# Fitting a minibinder to a macro domain

An isoleucine projecting from a glycine-rich loop is the landmark of this site on a macro domain containing protein. Around it lie further loops and, to one side, a long helix.

Target sequence, possibly one domain of the protein: MITTLAENEVFIAGTNMNGHHYGGAAAQAHRDFGLVWGIPEGLSGQTYAFPTLEREMTKRGTKALERSRDRLYETARALPEKTFLLTPVGMGIAGYSYDEIAPLFVNLPDNIKKVGWNQYADQSQEIINRKVREIEG

Starting minibinder, 80 residues: DYEEEFRRLKERFKERYGFEDDEEAERRLRSFLENGLGNQVRARAGIKDKERAVRMSLKIILSLIEEGNDEDLFFLFPYE

A model of the two together, with the target as the first chain:
Amino acid sequence: MITTLAENEVFIAGTNMNGHHYGGAAAQAHRDFGLVWGIPEGLSGQTYAFPTLEREMTKRGTKALERSRDRLYETARALPEKTFLLTPVGMGIAGYSYDEIAPLFVNLPDNIKKVGWNQYADQSQEIINRKVREIEG
Amino acid sequence: DYEEEFRRLKERFKERYGFEDDEEAERRLRSFLENGLGNQVRARAGIKDKERAVRMSLKIILSLIEEGNDEDLFFLFPYE
Repeated sequence: MITTLAENEVFIAGTNMNGHHYGGAAAQAHRDFGLVWGIPEGLSGQTYAFPTLEREMTKRGTKALERSRDRLYETARALPEKTFLLTPVGMGIAGYSYDEIAPLFVNLPDNIKKVGWNQYADQSQEIINRKVREIEG
Repeated sequence: DYEEEFRRLKERFKERYGFEDDEEAERRLRSFLENGLGNQVRARAGIKDKERAVRMSLKIILSLIEEGNDEDLFFLFPYE
């Protein structure tokens, strides 16, 4: 879980095309890291908004995601002094699977680092199993 | 009753996360329960029935919000 950022770190948060940052990493980024309400894509404060949902809150098509990935990569390459922290965008509220998202992020620039990907899978499994047992048990 | 519990979740969620647009909050929460956490409940907890998984998803989130368990909520809502 990312709770603070070093001065040169940029938090990549999954967003919707409305730029309405109500939940998930987008809400955290809006609250803590300078993601501006109404910005669905690109740099904002110490964040980079990466849209995974259309304005209608549906999944974005593969080509749209690839175009957003290419723009992220271009931004990161233009700012080699920054370290971009890539969370597992789309795999929470948006409902993408690992197999839908992971192949998108091939050939990462050296200054983009995956953060929380292993922790997300392990911790989500534990929480869900525990809560189901508590509620049914 | 699912709709009563959902309404309660929506109010708690709006308070906790600062939702301003009720219609968008509802769309987001219904999609999350059905397509986000609901799918995870089906896959990870083996609850095959979609309706049952959605109802379980509602109970899980509402329970965590009522407990004030911010850490677990983060892992279930970590990324959009």

Every structure and binding effect described here was predicted by computation, and none was measured. Each mutant was made from the best design so far, the incumbent, and compared with it.

## The target's long helix

The predicted affinity of Arg44Lys, set against the starting design, came out about even. In the binder's second helix, arginine had hydrogen-bonded to the target's Gln125 and Ala121 backbone and rested against Ser124 and Ile128. Lysine stayed against Gln125 and bonded to Ser124, apparently a fair exchange. Arginine was retained.

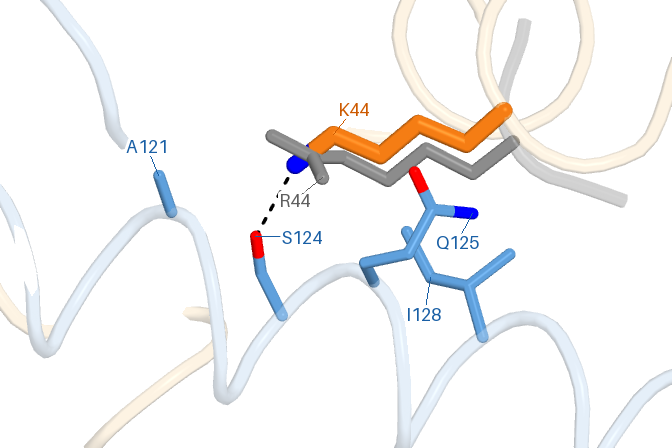
Arg44Lys beside target Ala121, Ser124, Gln125 and Ile128, with the old side chain gray, the new one orange and the target blue. These views use one predicted model apiece and draw its polar contacts as dashes; the text counts only contacts that most of the models share.

Introduced into the incumbent, Glu20Asp/Asp21Ala/Arg44Gln produced a predicted loss in binding. Binder positions 20 and 21 had no steady target contact before or after. Gln44 merely leaned on the target's Gln125, without hydrogen bonds. A shorter, neutral side chain may serve less well here, although the loop replacements could have contributed.

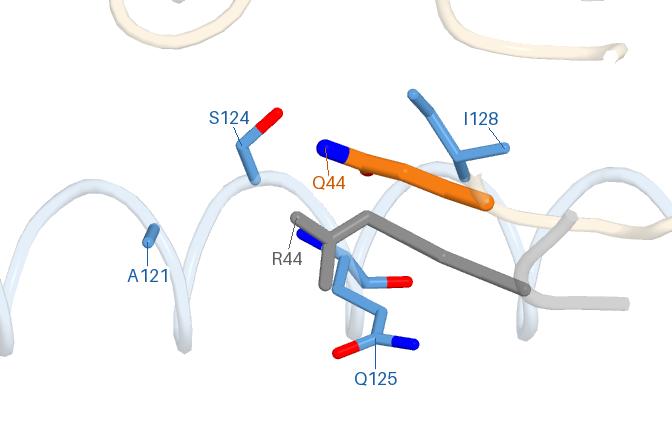
Arg44Gln with target Ala121, Ser124, Gln125 and Ile128.

## The binder's tail and the surrounding loops

With Phe13Tyr/Pro78Ala, predicted affinity improved, and this mutant became the incumbent. Binder position 13 made no steady contact in either form. In the tail, Ala78 kept proline's backbone hydrogen bond to the target's Ala25 but lay against Met1 instead of Tyr120. Removing the proline ring may have let the tail settle, though neither replacement was tested alone.

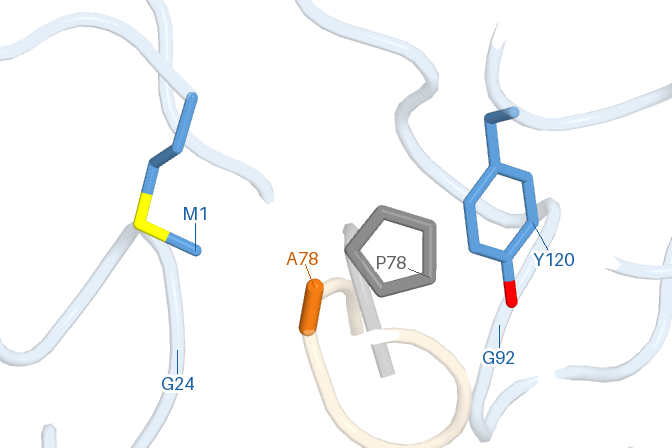
Pro78Ala with target Met1, Gly24, Gly92 and Tyr120.

The affinity of Phe77Met/Glu80Gln was estimated to be lower than the incumbent's. Phe77 had only brushed the target's Gly24, whereas Met77 formed a backbone bond with Ile93. The binder's terminal Glu80 had nestled against target Gly14, Thr15 and Leu53. Glutamine lost Leu53, and its backbone bonds moved from Ile93 and Ala94 to Thr52 and Gly90. Loops rich in backbone amides often welcome a carboxylate, so losing the charge was a plausible cost.

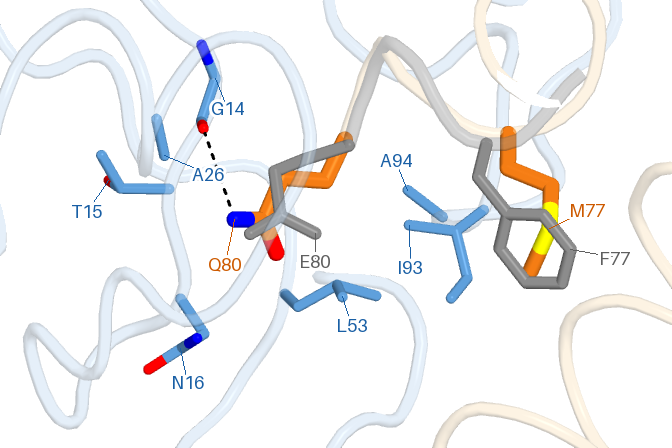
Glu80Gln and Phe77Met with target Gly14, Thr15, Asn16, Leu53, Ile93 and Ala94.

For Glu24Asp/Arg28Pro/Tyr79Gly, the computed verdict was a greatly impaired binder. Tyr79 had filled the space among the target's Ala25, Thr87, Pro88 and Tyr120; glycine offered only a backbone bond to Gly90. Asp24 lost glutamate's hydrogen bond to target His20, and Pro28 left Met57 and Ile93 for Asn18, His20 and Tyr22, putting a helix breaker into the binder's second helix. The whole pose shifted, and blame could not be apportioned.

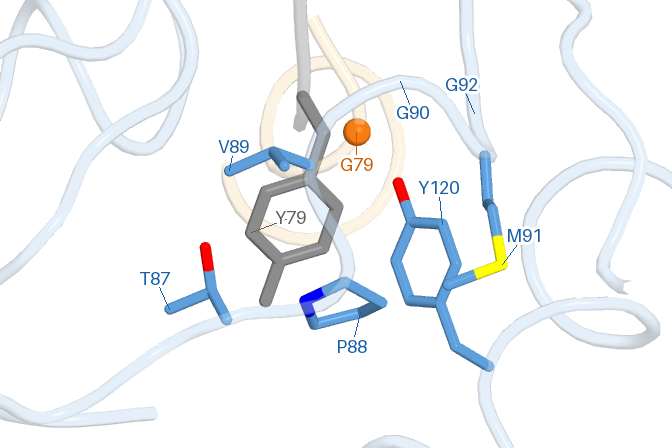
Tyr79Gly with target Thr87, Pro88, Gly90, Gly92 and Tyr120.

Predicted affinity after Gly18Phe/Arg27Gln was essentially unchanged, and the incumbent stayed. Gly18 had grazed the target's Tyr22, and phenylalanine found no steady partner. Gln27 kept arginine's contact with target Met57 but lost Glu56, suggesting that this contact mattered little.

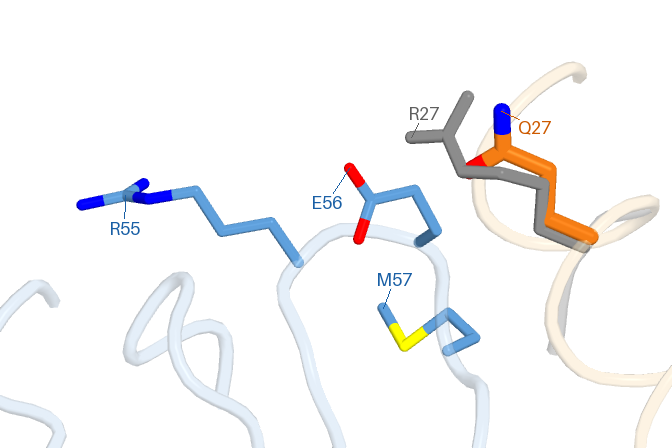
Arg27Gln with target Arg55, Glu56 and Met57.

Set against the incumbent, Phe75Tyr/Tyr79Gly came out behind in predicted affinity. In the binder's fourth helix, Tyr75 hydrogen-bonded to the target's Gln119 and kept Gln123, but lost phenylalanine's packing with Tyr120, Ser124 and Ile127. Gly79 again vacated the space beside target Pro88. Two losses sharing that replacement pointed to the value of the ring at 79.

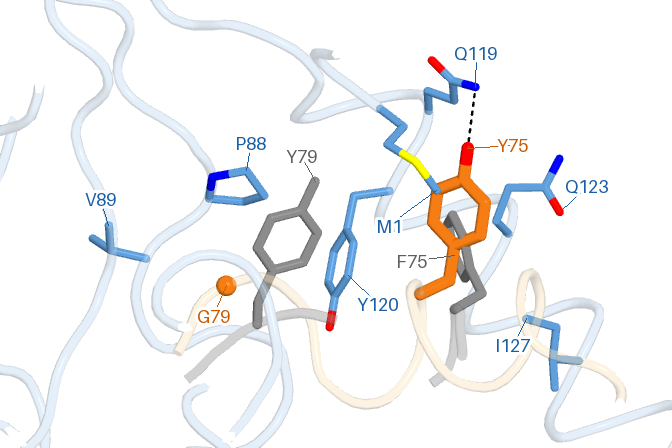
Tyr79Gly and Phe75Tyr with target Pro88, Gln119, Tyr120, Gln123 and Ile127.

## The flanks of the interface

Introducing Glu20Trp/Glu24Lys/Asp72Leu weakened modelled binding. Trp20 made no steady target contact. Lys24 abandoned the target's His20 and Tyr22 for Met57, while Leu72 stayed on Ile127 but could not replace aspartate's salt bridge to Arg130. Either lost polar interaction might have mattered.

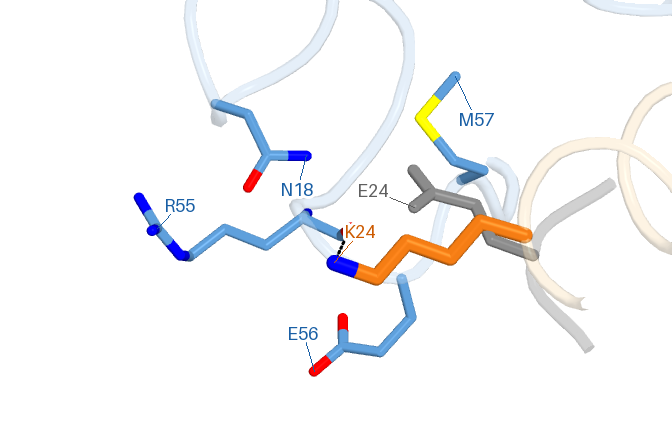
Glu24Lys with target Asn18, Arg55, Glu56 and Met57, the old binder laid onto the new pose.

With Ser31Thr/Phe75Tyr/Phe77Met, predicted affinity improved, and all three were carried forward. Thr31, in the second helix, preserved serine's hydrogen bond to the target's Met57 backbone and also reached Ile93, plausibly through its extra methyl group. Tyr75 kept most of phenylalanine's packing, and Met77 lightly touched target Ile93. Both had appeared in losing mutants, a reminder that a combined result does not judge each replacement.

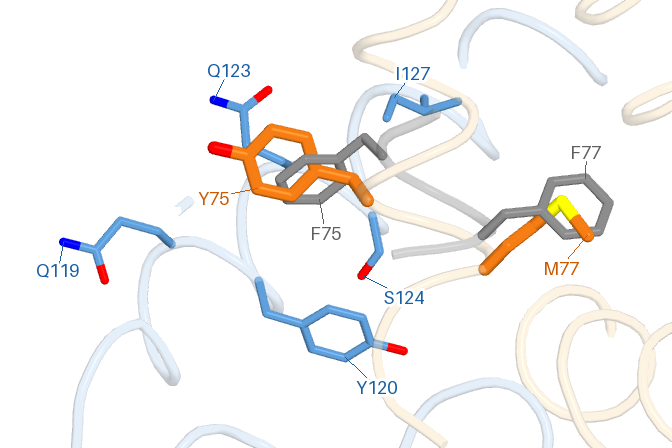
Phe75Tyr and Phe77Met with target Gln119, Tyr120, Gln123, Ser124 and Ile127.

The affinity of Asn35Leu/Tyr75His was estimated to be close to that of the incumbent, which was kept. Binder position 35 only skimmed the target's glycine-rich loop in either form. His75 lost target Gln119 but hydrogen-bonded to Tyr120, Gln123 and Ser124. New hydrogen bonds need not pay, since polar groups must give up water to form them.

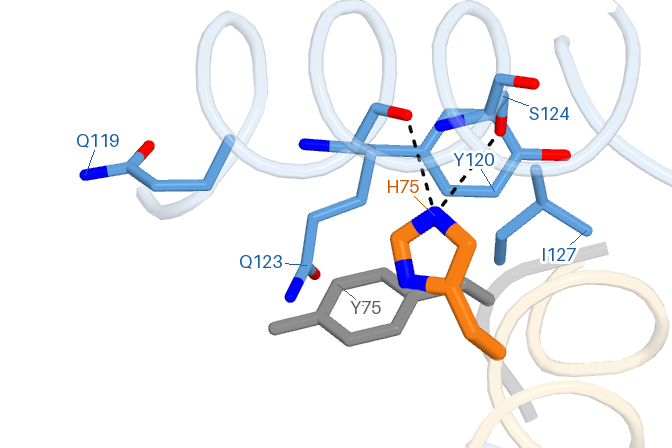
Tyr75His with target Gln119, Tyr120, Gln123, Ser124 and Ile127.

## Around the glycine-rich loop

The computed verdict on Thr31Val/Gly36Val/Gln40Leu was a much poorer binder. Without a hydroxyl, Val31 lost the bond to the target's Met57 backbone, and Leu40 kept Ile128 but lost glutamine's bond to Tyr120. Val36 pressed on target Ile93 and Ala94, where glycine had left room. This face of the second helix seemed to need polar groups, clearance, or both.

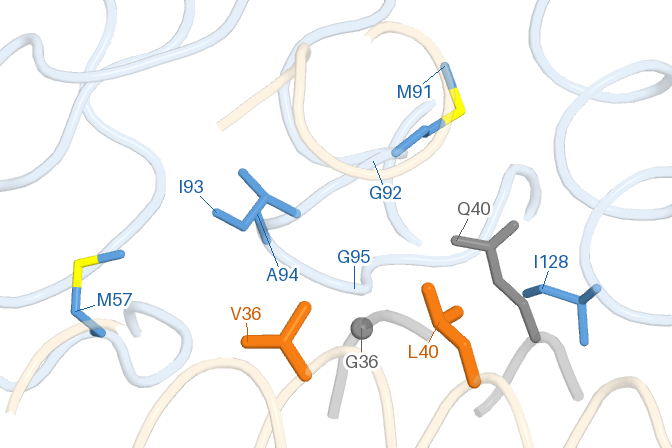
Gln40Leu and Gly36Val with target Met57, Ile93, Ala94, Gly95 and Ile128.

Predicted affinity after Leu76Ile/Glu80Met was sharply reduced. Leu76 had spanned the target's Ser124, Ile127 and Ile128, but isoleucine, branching nearer its backbone, reached only Ile127. Met80 lay against target Thr15, Leu53 and Ile93 and lost glutamate's hydrogen bond to the Asn16 backbone. Poorer shape and lost polarity were both credible causes.

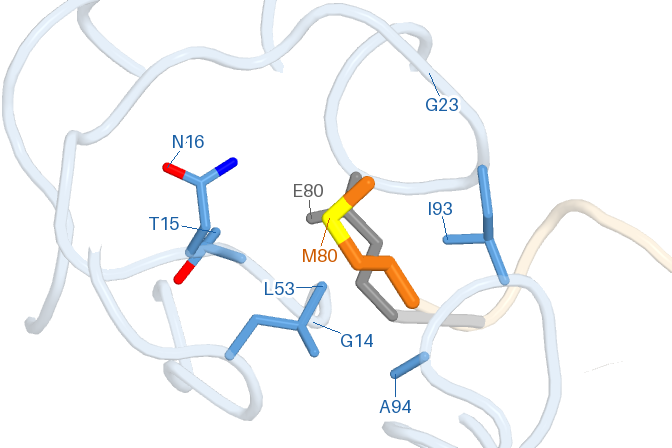
Glu80Met with target Gly14, Thr15, Asn16, Leu53 and Ile93.

Phe32Tyr/Asp72Gly/Glu80Met came out far behind the incumbent in predicted affinity. Tyr32 added the target's Gly92 to phenylalanine's contact with Ile93. Gly72 lost the Arg130 salt bridge and probably loosened the binder's fourth helix. Met80 packed extensively but again made no bond to target Asn16, suggesting that filling this pocket was not enough.

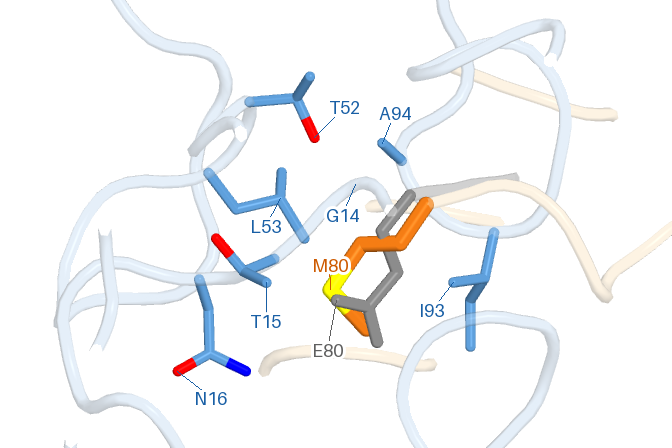
Glu80Met with target Gly14, Thr15, Asn16, Thr52, Leu53 and Ile93.

Placed in the incumbent, Asp72Gly/Glu80Asp produced a predicted loss in binding. Gly72 again gave up the target's Arg130. Asp80 kept the charge but, being shorter, missed target Asn16 and Leu53. The loss was milder than in the preceding mutant, consistent with a preference for an acid, although that mutant also differed at position 32.

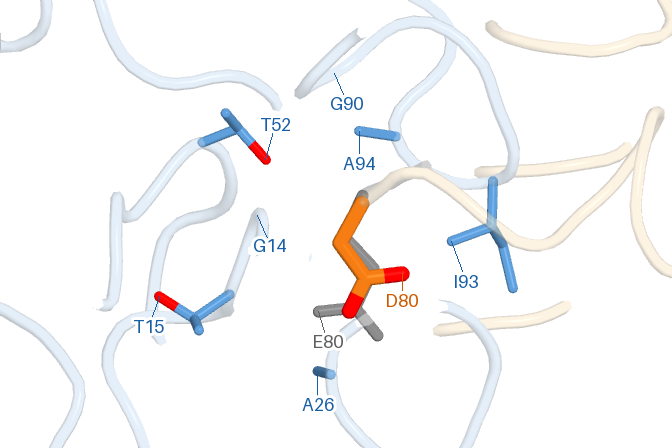
Glu80Asp with target Gly14, Thr15, Thr52, Gly90 and Ile93.

## Along the long helix and the binder's fourth helix

With Phe19Ile/Arg44Lys/Phe74Tyr, predicted affinity improved, giving a new incumbent. Ile19 kept phenylalanine's contact with the target's Tyr22, and Tyr74 stayed against Met1 and Gly24. Lys44 added target Ile128 to arginine's contacts with Gln125. Since lysine alone had earlier made no difference, these modest changes did not clearly explain the gain.

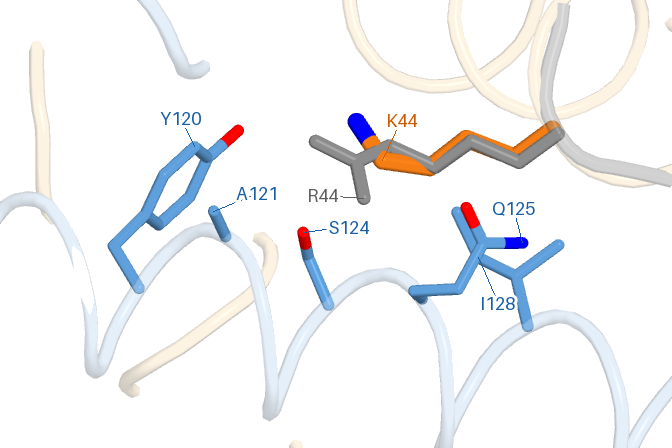
Arg44Lys with target Tyr120, Ala121, Ser124, Gln125 and Ile128.

The affinity of Arg52Pro/Leu76Gln was estimated to be far below the incumbent's. Proline in the binder's third helix removed the salt bridge to the target's Glu136. Gln76 made only glancing contacts where leucine had fitted against Ser124, Ile127 and Ile128. Together with the isoleucine mutant, this suggested that the patch favored both leucine's shape and its hydrophobicity.

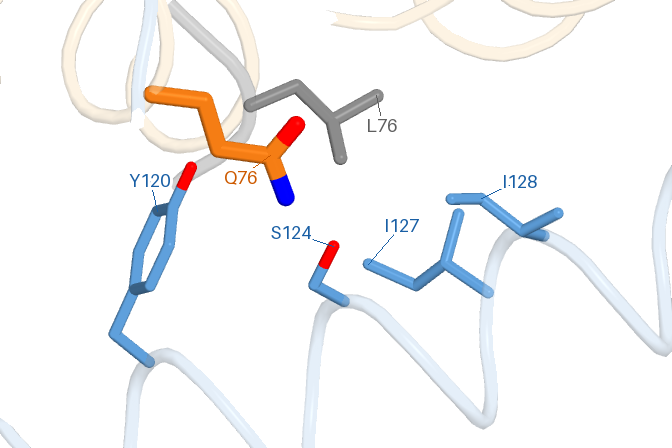
Leu76Gln with target Tyr120, Ser124, Ile127 and Ile128.

For Met77Gln, the computed verdict was an improved binder, and it became the incumbent. Methionine had scarcely reached the target's Ile93, whereas glutamine settled against it. The binder's Arg28 also met Ile93, and Gly36 gained a backbone bond to it. This gain belonged to a single replacement, perhaps because glutamine's carbon chain could pack while its amide tolerated water.

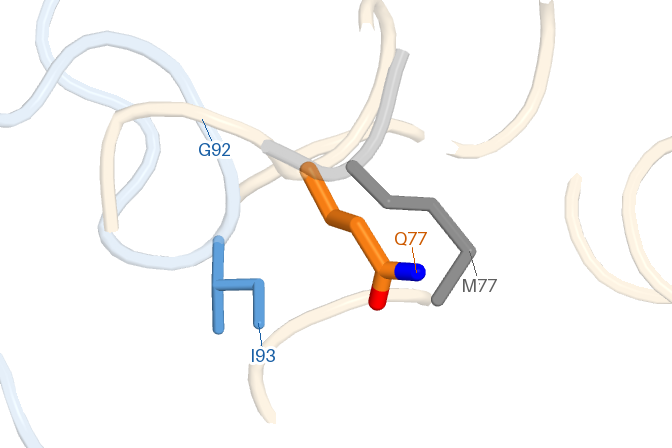
Met77Gln with target Gly92 and Ile93.

Predicted affinity after Glu71Arg/Glu80Ser was greatly reduced. Arg71 gained a hydrogen bond to the target's Gln123, which glutamate had only brushed. Ser80 had just a backbone bond to target Thr52, losing the packing with Gly14, Thr15 and Leu53 and the bond to Asn16. Serine probably lacked both the reach and the charge for this pocket.

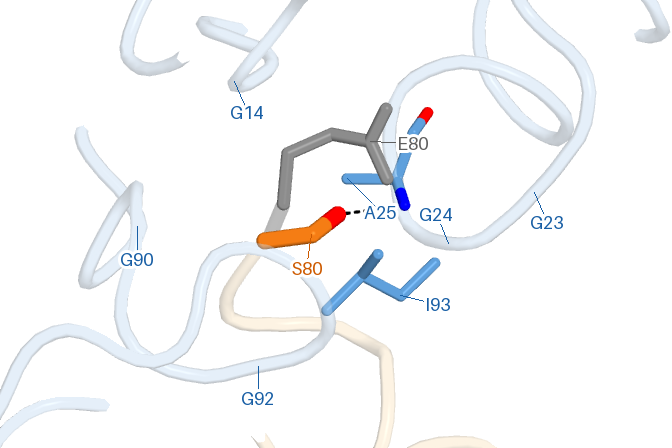
Glu80Ser with target Gly14, Gly23, Gly24, Gly90 and Ile93.

Against the incumbent, Asp72Phe/Tyr75Leu/Ala78Val came out far behind in predicted affinity. Phe72 lost the target's Ile127 and Arg130. Leu75 moved onto Ser124 and Ile127, forfeiting tyrosine's hydrogen bonds to Met1 and Gln119. Val78 kept the backbone bond to target Ala25 but added bulk against Gly92. Lost polar contacts and crowding may both have contributed.

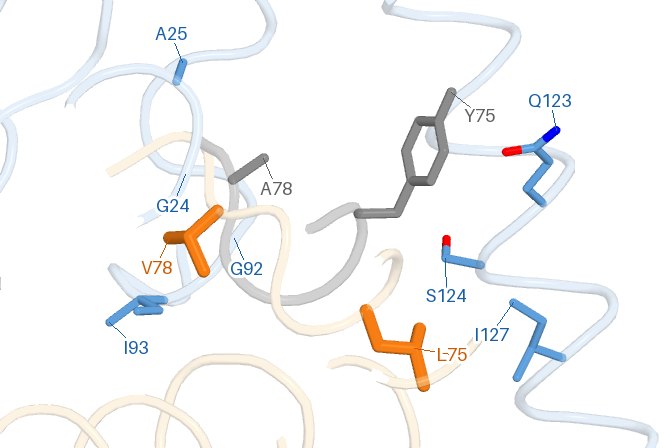
Tyr75Leu and Ala78Val with target Ala25, Gly92, Gln123, Ser124 and Ile127.

## What the target favors

The best design was the Met77Gln mutant, predicted to bind far better than the start and with a confidently modelled interface. Relative to the start, it carried Phe13Tyr/Phe19Ile/Ser31Thr/Arg44Lys/Phe74Tyr/Phe75Tyr/Phe77Gln/Pro78Ala.

Final sequence: DYEEEFRRLKERYKERYGIEDDEEAERRLRTFLENGLGNQVRAKAGIKDKERAVRMSLKIILSLIEEGNDEDLYYLQAYE

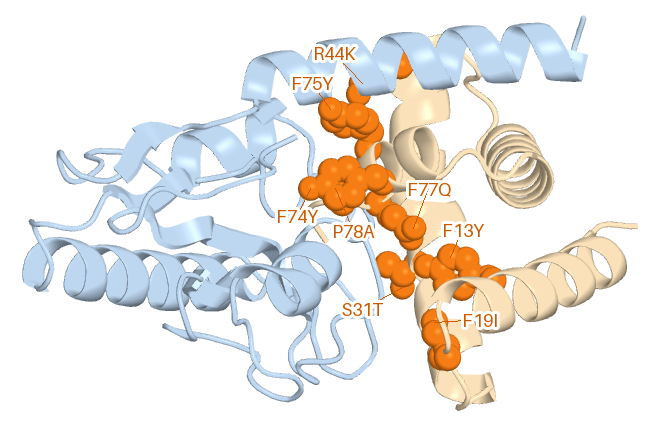
The final complex, with the target pale blue, the binder pale orange and side chains that differ from the start as orange spheres.

The predictions favored a binder tail threaded among the target's loops, with a small residue at 78, tyrosine at 79 beside target Pro88 and Tyr120, and glutamate at 80 reaching Asn16. Around the target's Ile93, they favored the binder's Thr31, Gly36 and Gln77.

Along the target's long helix, they favored leucine at binder position 76, aspartate at 72 facing Arg130, glutamine at 40 bonding to Tyr120, an aromatic ring at 75, and lysine or arginine at 44. The binder's third helix also covered target Lys131, Val132 and Ile135, but those contacts went untested.

Most of these preferences were inferred from combined replacements. Within that limit, the predictions argued against prolines in the binder's helices, added bulk against the glycine-rich loop, shortening or neutralizing Glu80, stripping the ring from 79, and trading hydrogen bonds or salt bridges for hydrophobic bulk.